# Shaping a minibinder for a Lysobacter lipoprotein-sorting protein

The starting design is a 90-residue minibinder that lays a five-stranded sheet against an outer membrane lipoprotein-sorting protein from Lysobacter. All structures and outcomes here are computed, and none has been tested by experiment.

Target: MLMRLGALAVLCLAGPLWAGETAGDVADQGLVWVAEYQLHDAQGDRTLVVARDEKRVEYRTPGEPIRAWQQGSDGVVHRQIFPADRKVVVYTPGDLRALGHVVAWPKLSGLVDPTLLDQMQAVGDTRIAGEAAQRYRGAKDGLRIELSWLSTAALPAHYQSGRGKGRFELTLRKLERRAADEAFTATDEYRELDFADIGDMELDPFAKRYILQGF

Starting design: MSRVEDLRIDFDKPYREIKNKRGQPVRFFRFELGGGRYRLLIRRYRDEDDDLMYYLKVKNKDTGEIRSVEVNAKRLRDEDVRRYVLELIE

This is the structural model for those sequences.
């Protein structure tokens, strides 16, 4: 019995399927979790919007640069996005390592270290912003932790560390799925700058502001 | 200066130095290659295990493509850098 030359048939199929899958995959991959939170910390209250799919997460807070992380083959790329300036400052994975930045994708994408759930006690169910969540209670580093977890979205509906005015607290206000082109900030027309090149741009008004503000 | 075989690096003369989150120096080196088509950026730093690292990043300025390699070495020689750069351009 001869081995078949099915490799030739497989090679012929790969090309057409690839083209069709690319078009279909873009349409199917258009849905992105978008979570709006009220964030409280020592500085007060503000809105945090998190947009996330399987390989990207974007954090948006009014008055701050938009922060984005994207998983790639070489690790996570970080981008700081400045819509008013139409600029993006890019940090490659190696740049982040050189700067000593620890990048933990599960915590970036889920807002909570997933190993924390293993250390907490399930204490019931709740509903927050119309979303069903599992409640957890625990302690870490001497602080009381309250967590309500959305298992489907892998995001918190509520997270609180500590008490009183100095507490850190996230409270979900709205959860939805959006198409990727609506969920993430479009930066196709923005100028991308390597963070190391900004020092060479002494006459550029954006670069001056970036350096002065310590971004 | 524009050809890779002419690349010479003085690792005692970075164009920029900053401190990482561990308070250790990160030293930056840069070169224009291929008539300005490519930019080589080198980061020399110590990682969390105190190993000396060289992060080499080559940007194709015509396409925006970035390719990179990271090397642990006590001393990176010019010929080693040239070899890595040729691989990253290819």
């Amino acid at each position: 019995m001869l081995m078949r030359l099915g490799a030739l048939a497989v090679l012929c199929l790969a090309g057409p399927l690839w083209a069709g899958e690319t078009a279909g995959d873009v349409a199917d991959q258009g849905l992105v979790w978008v979570a709006e939170y009220q964030l409280h910390d020592a500085q007060g209250d503000r809105t945090l919007v998190v947009a996330r799919d399987e390989k990207r997460v974007e954090y948006r807070t009014p008055g701050e640069p938009i922060r984005a992380w994207q998983q790639g083959s070489d690790g996570v790329v970080h981008r700081q996005i400045f819509p008013a300036d139409r600029k993006v400052v890019v940090y490659t994975p190696g740049d982040l390592r050189a700067l000593g930045h620890v990048v933990a994708w599960p915590k970036l994408s889920g807002l909570v270290d997933p190993t924390l759930l293993d250390q907490m006690q399930a204490v019931g169910d709740t509903r927050i912003a119309g979303e069903a969540a599992q409640r957890y209670r625990g302690a870490k580093d001497g602080l009381r932790i309250e967590l309500s977890w959305l298992s489907t979205a892998a995001l918190p509906a509520h997270y609180q560390s500590g008490r009183g005015k100095g507490r850190f607290e996230l409270t979900l206000r709205k959860l939805e799925r959006r198409a990727a082109d609506e969920a993430f900030t479009a930066t196709d027309e923005y100028r991308e700058l390597d963070f190391a090149d900004i020092g060479d741009m002494e006459l550029d008004p954006f670069a001056k502001r970036y350096i002065l503000q310590g971004f | 200066m524009s050809r890779v075989e002419d690349l010479r690096i003085d690792f005692d003369k970075p164009y920029r130095e900053i401190k990482n989150k561990r308070g250790q120096p990160v030293r930056f080196f840069r070169f224009e290659l291929g008539g300005g088509r490519y930019r080589l950026l080198i980061r020399r730093y110590r990682d969390e295990d105190d190993d000396l690292m060289y992060y080499l990043k080559v940007k194709n300025k015509d396409t925006g493509e970035i390719r990179s390699v990271e090397v642990n070495a006590k001393r990176l020689r010019d010929e080693d850098v040239r070899r890595y750069v040729l691989e990253l351009i290819e």

The sheet covers two target patches, Thr92 to His101 and the acidic Asp194 to Asp200. Binder Arg30, Arg39, Arg43 and Lys57 form salt bridges with target aspartates, and Glu70 pairs with target Arg97. Binder Phe28 and Tyr45 supply aromatic packing.

Each mutant is built on and compared with the working design, the best so far. Every swap is in the binder.

## 1. Positions 20 and 28

What happens with leucine in place of Asn20 and asparagine in place of Phe28?

Prediction: Affinity falls sharply. Asn20, on strand 1, lay against target Leu99, and Phe28, on strand 2, against target Phe195 and Ala196. The mutant has no reliable docked position, and either swap could be responsible.

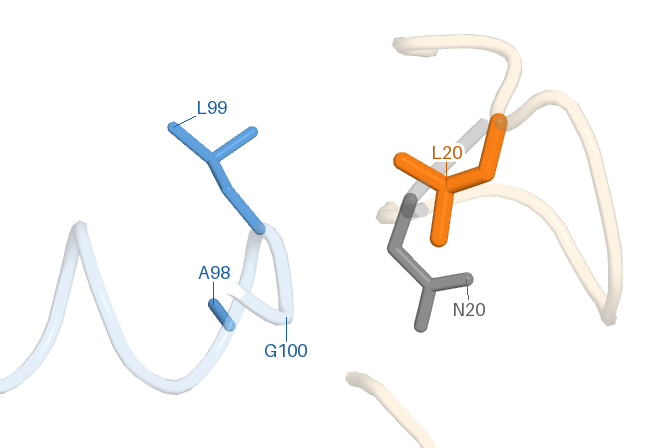
Leu20 (new, orange) replaces asparagine (old, gray) on the earlier pose, near target Ala98, Leu99 and Gly100 (blue). Throughout, dashed lines are the polar contacts of just the one model drawn; a bond that most other predictions lack is treated as absent in the text.

## 2. Positions 22 and 45

How about lysine in place of Arg22 and glutamate in place of Tyr45?

Prediction: Affinity drops steeply, and docking becomes uncertain. Loop residue Arg22 only grazed target Gly100, whereas Tyr45, on strand 3, covered target Arg97 and Ala98. Trading that ring for a charge is the likelier cause.

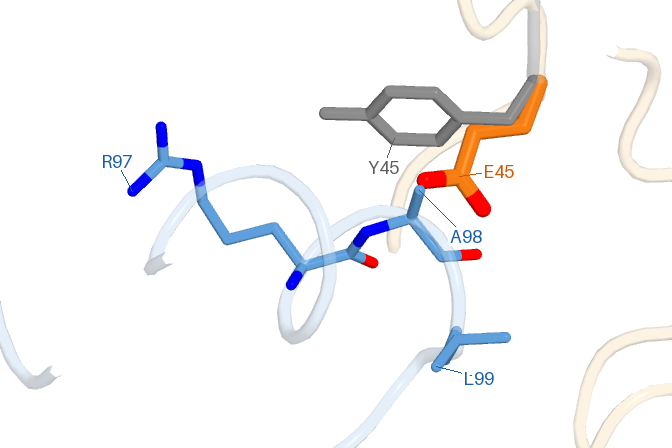
Glu45 replaces tyrosine on the earlier pose, beside target Arg97, Ala98 and Leu99.

## 3. Positions 21 and 57

What follows from phenylalanine in place of Lys21 and leucine in place of Lys57?

Prediction: Affinity falls. Phe21 keeps the loop's backbone hydrogen bond to target Leu99 and its packing on Gly100 and His101. On strand 4, Leu57 loses lysine's salt bridges to target Asp95 and Asp194. Binder Lys59 picks up Asp194, but perhaps compensates too little.

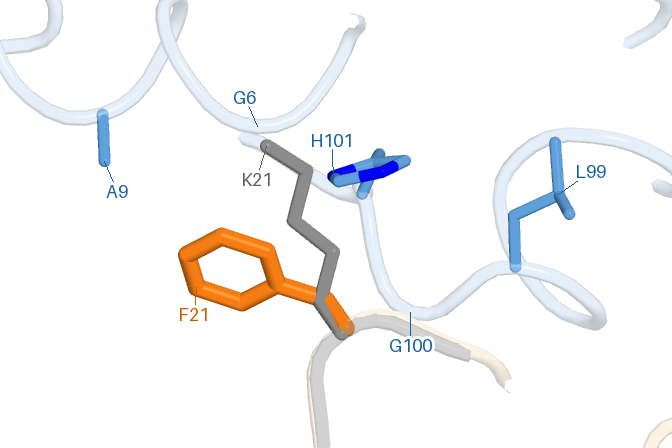
Phe21 and the overlaid old lysine appear with target Leu99, Gly100 and His101.

## 4. Position 41

What does asparagine in place of Leu41 do?

Prediction: Affinity rises, and this becomes the working design. On strand 3, leucine brushed target Asp194 and Asp197; asparagine brushes Ala196 and Asp197. A polar amide probably suits these acidic surroundings better. The gain comes even though binder Arg43 loses its bridge to Asp194.

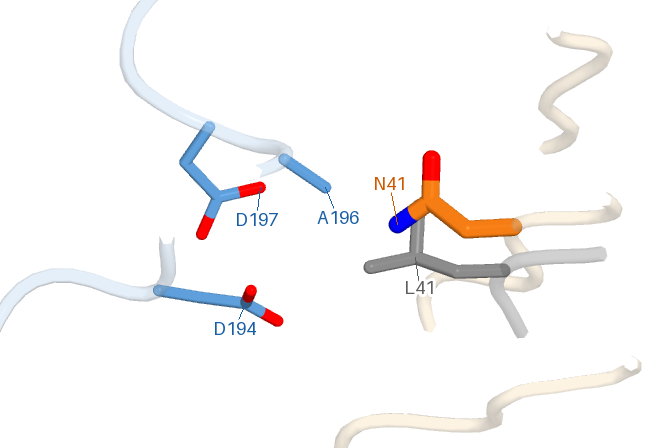
Asn41 replaces leucine near target Asp194, Ala196 and Asp197.

## 5. Positions 22 and 45

What comes of lysine in place of Arg22 and histidine in place of Tyr45?

Prediction: The mutant loses affinity. Lys22 gives up arginine's faint contacts, while His45 still meets target Ala98 but no longer Arg97. Histidine fares less badly than glutamate did alongside the same Lys22, which suggests that a ring helps here and a larger one helps more.

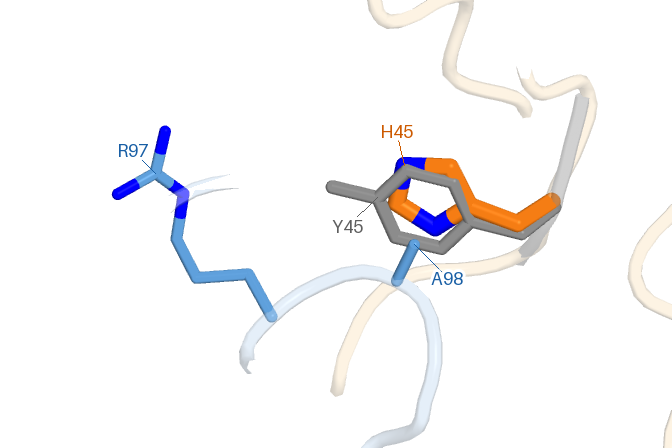
His45 and the overlaid old tyrosine face target Arg97 and Ala98.

## 6. Positions 22 and 57

What about glutamate in place of Arg22 and isoleucine in place of Lys57?

Prediction: A large fall in affinity follows, with no dependable binding arrangement. Lys57 had touched target Thr92 and bridged Asp95 and Asp194. Isoleucine, like leucine, cannot pair with those charges, and Glu22 may add repulsion from an acidic target.

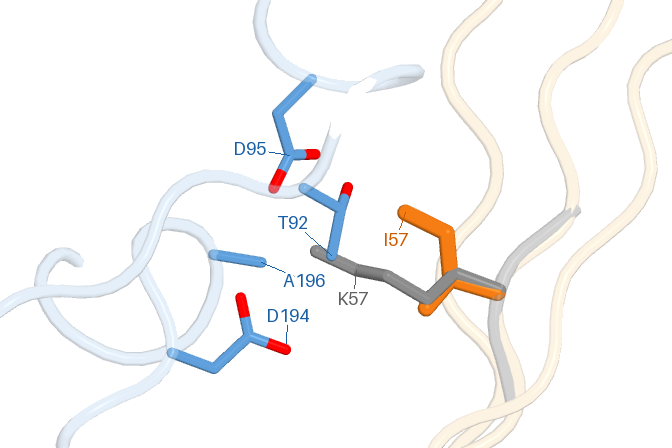
Ile57 replaces lysine on the earlier pose, near target Thr92, Asp95, Asp194 and Ala196.

## 7. Positions 55 and 66

Where do leucine in place of Tyr55 and threonine in place of Ile66 lead?

Prediction: Affinity goes down. Leu55, on strand 4, still meets target Gly94 but lacks tyrosine's hydrogen bond to Thr92. Thr66, on strand 5, loses isoleucine's packing against that same threonine. Binder Lys57 gains a hydrogen bond there, apparently an incomplete replacement.

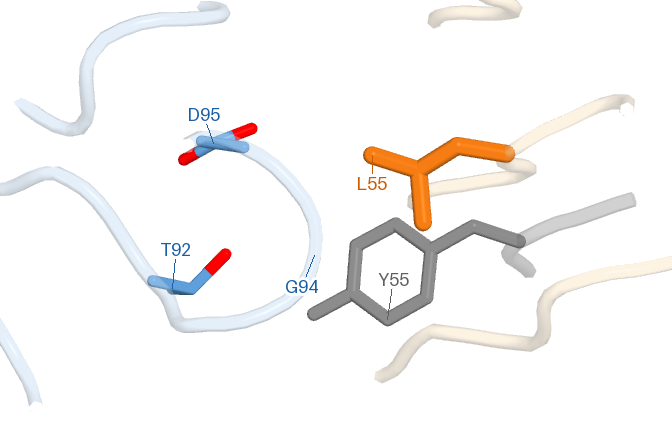
Leu55 replaces tyrosine beside target Thr92, Gly94 and Asp95.

## 8. Positions 38 and 78

What results from phenylalanine in place of Tyr38 and serine in place of Asp78?

Prediction: Affinity rises, and both swaps join the working design. Neither position, on strand 3 and the helix respectively, holds a steady target contact before or after. Binder Asn20 gains a hydrogen bond to the backbone of target Ala98, but the contacts do not show why.

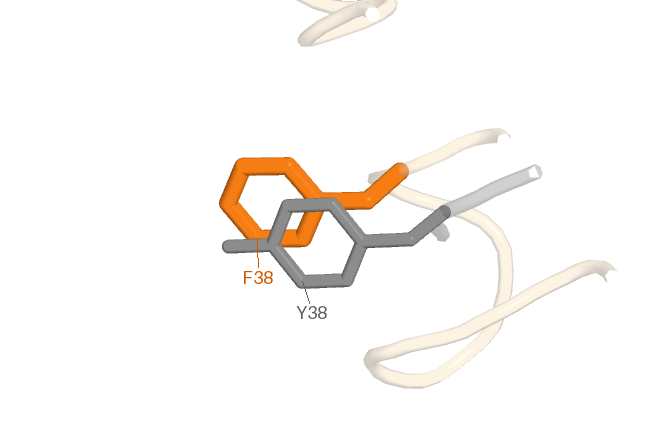
Phe38 replaces tyrosine, with no target residue close enough to draw.

## 9. Positions 21 and 41

What happens with glutamate in place of Lys21 and leucine in place of Asn41?

Prediction: Affinity falls a long way. Glu21 keeps lysine's contacts, Leu41 presses against target Asp194, and binder Asn20 loses its bond to Ala98. Restoring leucine reverses an earlier gain, and the added negative charge may deepen the loss.

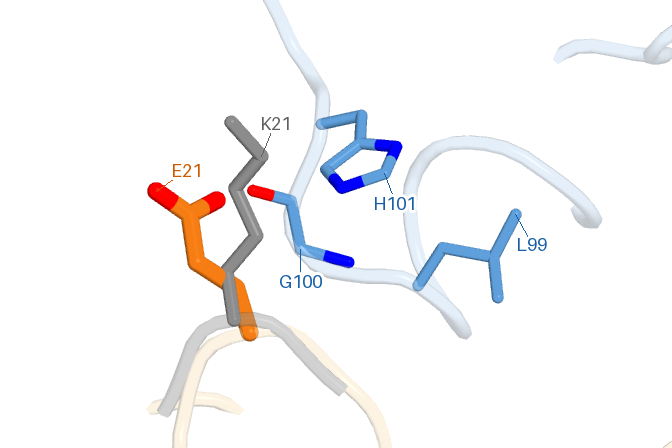
Glu21 replaces lysine beside target Leu99, Gly100 and His101.

## 10. Positions 43 and 53

How does the design fare with leucine in place of Arg43 and isoleucine in place of Met53?

Prediction: Affinity rises, and both swaps are carried forward. On strand 3, Leu43 gives up arginine's bridges to target Asp95 and Asp194 but still packs against Ala98. Position 53 has no lasting target contact either way. Binder Asn41 now hydrogen-bonds to Asp197, and Tyr15 and Arg30 pack against Asp200. The sheet may settle better, though neither swap can claim the credit alone.

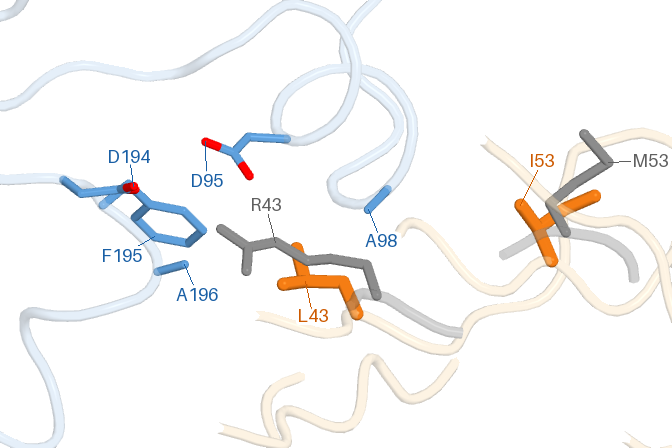
Leu43 and Ile53 replace arginine and methionine, shown with target Asp95, Ala98 and Asp194 to Ala196.

## 11. Positions 16 and 43

What about glutamate in place of Arg16 and tyrosine in place of Leu43?

Prediction: Affinity holds about level, so the working design stays. Tyr43 keeps target Ala98, adds Phe195 and Ala196, and hydrogen-bonds to Asp95. But Glu16, on strand 1, loses arginine's contact with target Gly199, and binder Glu32 ends up near the like-charged Asp200. Gains and losses may cancel.

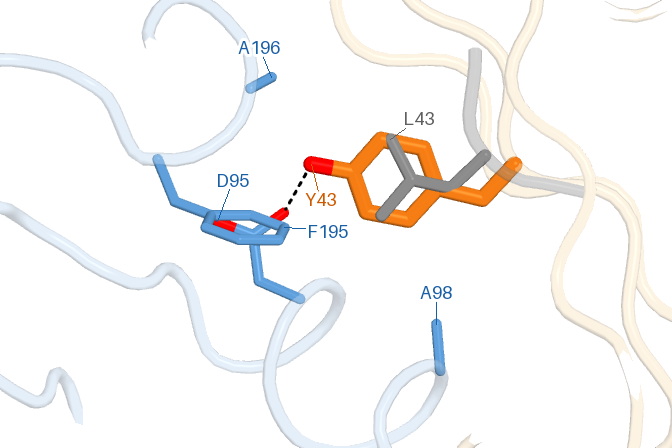
Tyr43 replaces leucine among target Asp95, Ala98, Phe195 and Ala196.

## 12. Positions 15 and 22

What do arginine in place of Tyr15 and glutamine in place of Arg22 bring?

Prediction: Affinity hardly moves, and neither swap is kept. On strand 1, Arg15 trades tyrosine's hydrogen bond to the backbone of target Ala196 for a salt bridge with Asp200. Gln22 bonds to the backbone of target Gly100, which arginine only skimmed. These polar contacts seem to offer no net advantage.

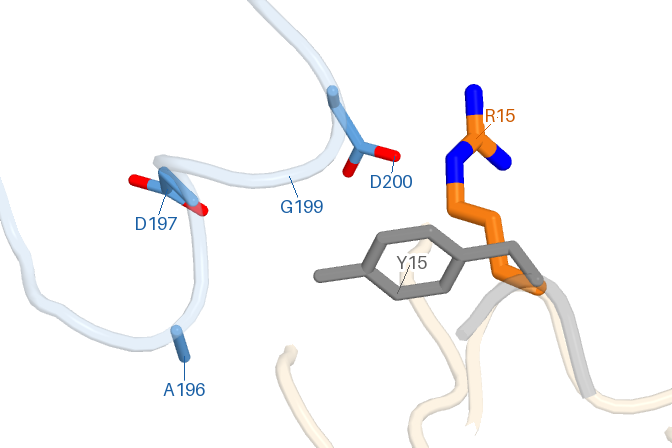
Arg15 replaces tyrosine near target Ala196, Asp197, Gly199 and Asp200.

## 13. Position 28

What does threonine in place of Phe28 do?

Prediction: Affinity is essentially unchanged, and Phe28 stays. Threonine loses the packing on target Phe195 and Ala196, but binder Ile18 reaches Phe195 and Tyr15 shifts its bonding to the backbone of Asp197 and Gly199. Neighbours appear to compensate, so losing the ring may not by itself explain the first mutant.

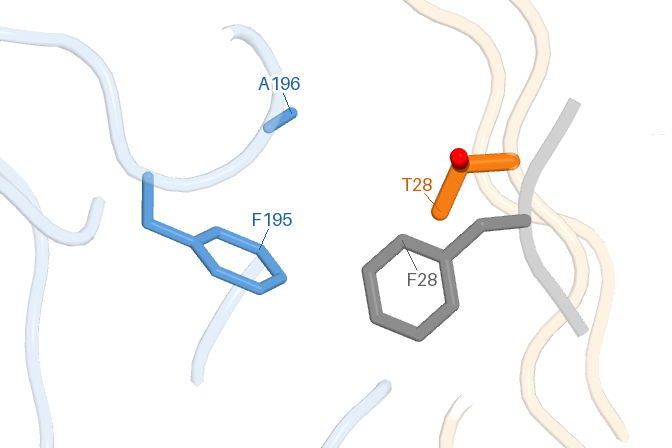
Thr28 replaces phenylalanine opposite target Phe195 and Ala196.

## 14. Positions 15 and 78

What follows from serine in place of Tyr15 and aspartate in place of Ser78?

Prediction: There is no clear change in affinity, and the mutant is set aside. Ser15 loses tyrosine's contacts with target Ala196 and Asp200, while position 78 remains out of contact. Tyr15 and Ser78 both look dispensable, hinting that Phe38 mattered more in the eighth mutant.

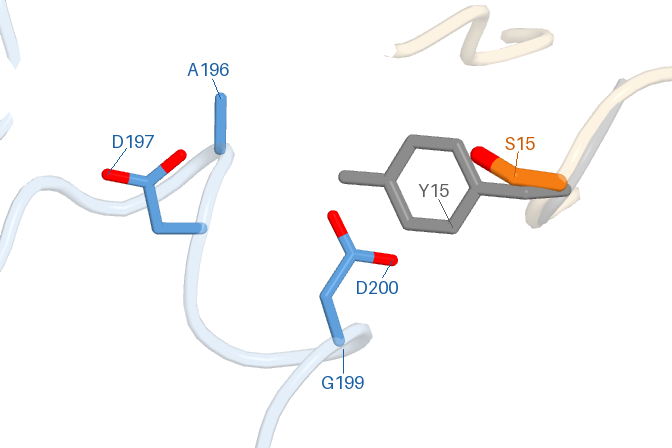
Ser15 replaces tyrosine near target Ala196, Asp197, Gly199 and Asp200.

## 15. Positions 18 and 30

How about methionine in place of Ile18 and glutamine in place of Arg30?

Prediction: Affinity stays much the same, as does the working design. Met18, on strand 1, packs against target Leu99 and Phe195, which isoleucine only grazed. Gln30, on strand 2, exchanges the Asp200 bridge for hydrogen bonds to target Asp197 and the Ala196 backbone. Binder Arg39 takes over Asp200, perhaps cushioning the loss.

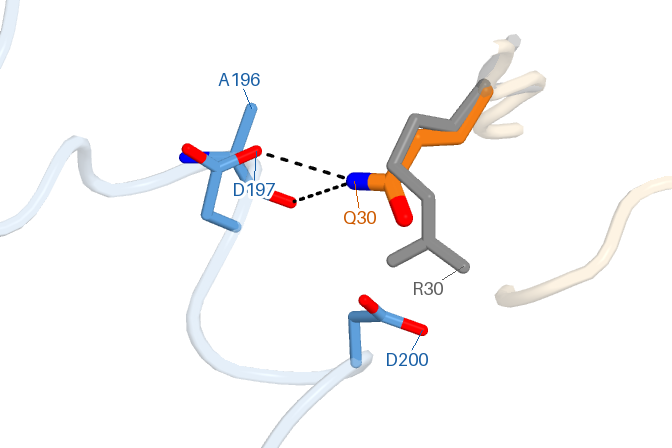
Gln30 replaces arginine beside target Ala196, Asp197 and Asp200.

## What this target wants

The best design is the tenth mutant, carrying Phe38, Asn41, Leu43, Ile53 and Ser78. Its modelled interface is confident, and its predicted affinity is far above the start's.

Final design: MSRVEDLRIDFDKPYREIKNKRGQPVRFFRFELGGGRFRLNILRYRDEDDDLIYYLKVKNKDTGEIRSVEVNAKRLRSEDVRRYVLELIE

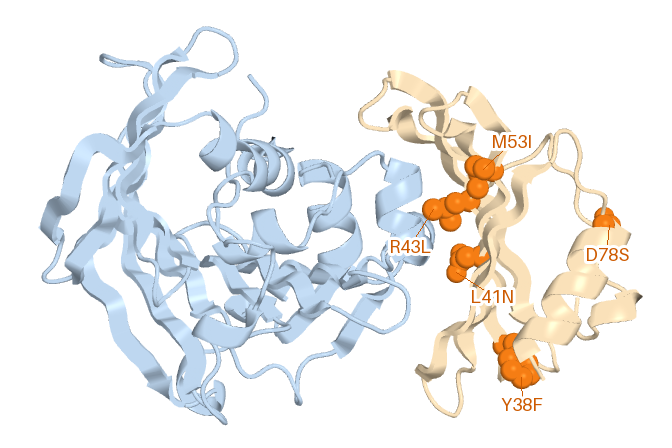
The final complex shows the target in pale blue, the binder in pale orange and the changed side chains as orange spheres.

The predictions favor lysine at binder position 57 for target Asp95 and Asp194, tyrosine at 45 over Arg97 and Ala98, and tyrosine at 55 to bond with Thr92, though all three were changed only in paired swaps. The clearest single preference is polar asparagine over leucine at 41, beside Asp197. Binder Asn20 and Lys21 hold the target backbone at Ala98 and Leu99. Arg39 and Glu70 pair with target Asp197 and Arg97, but were never varied.

Position 43 accommodates leucine or tyrosine against target Ala98 and needs no salt bridge, while 15, 28 and 30 allow some variety. The predictions caution against hydrophobic replacements for Lys57 or Asn41, smaller side chains at 45 or 55, and, more tentatively, glutamate at 21 or 22.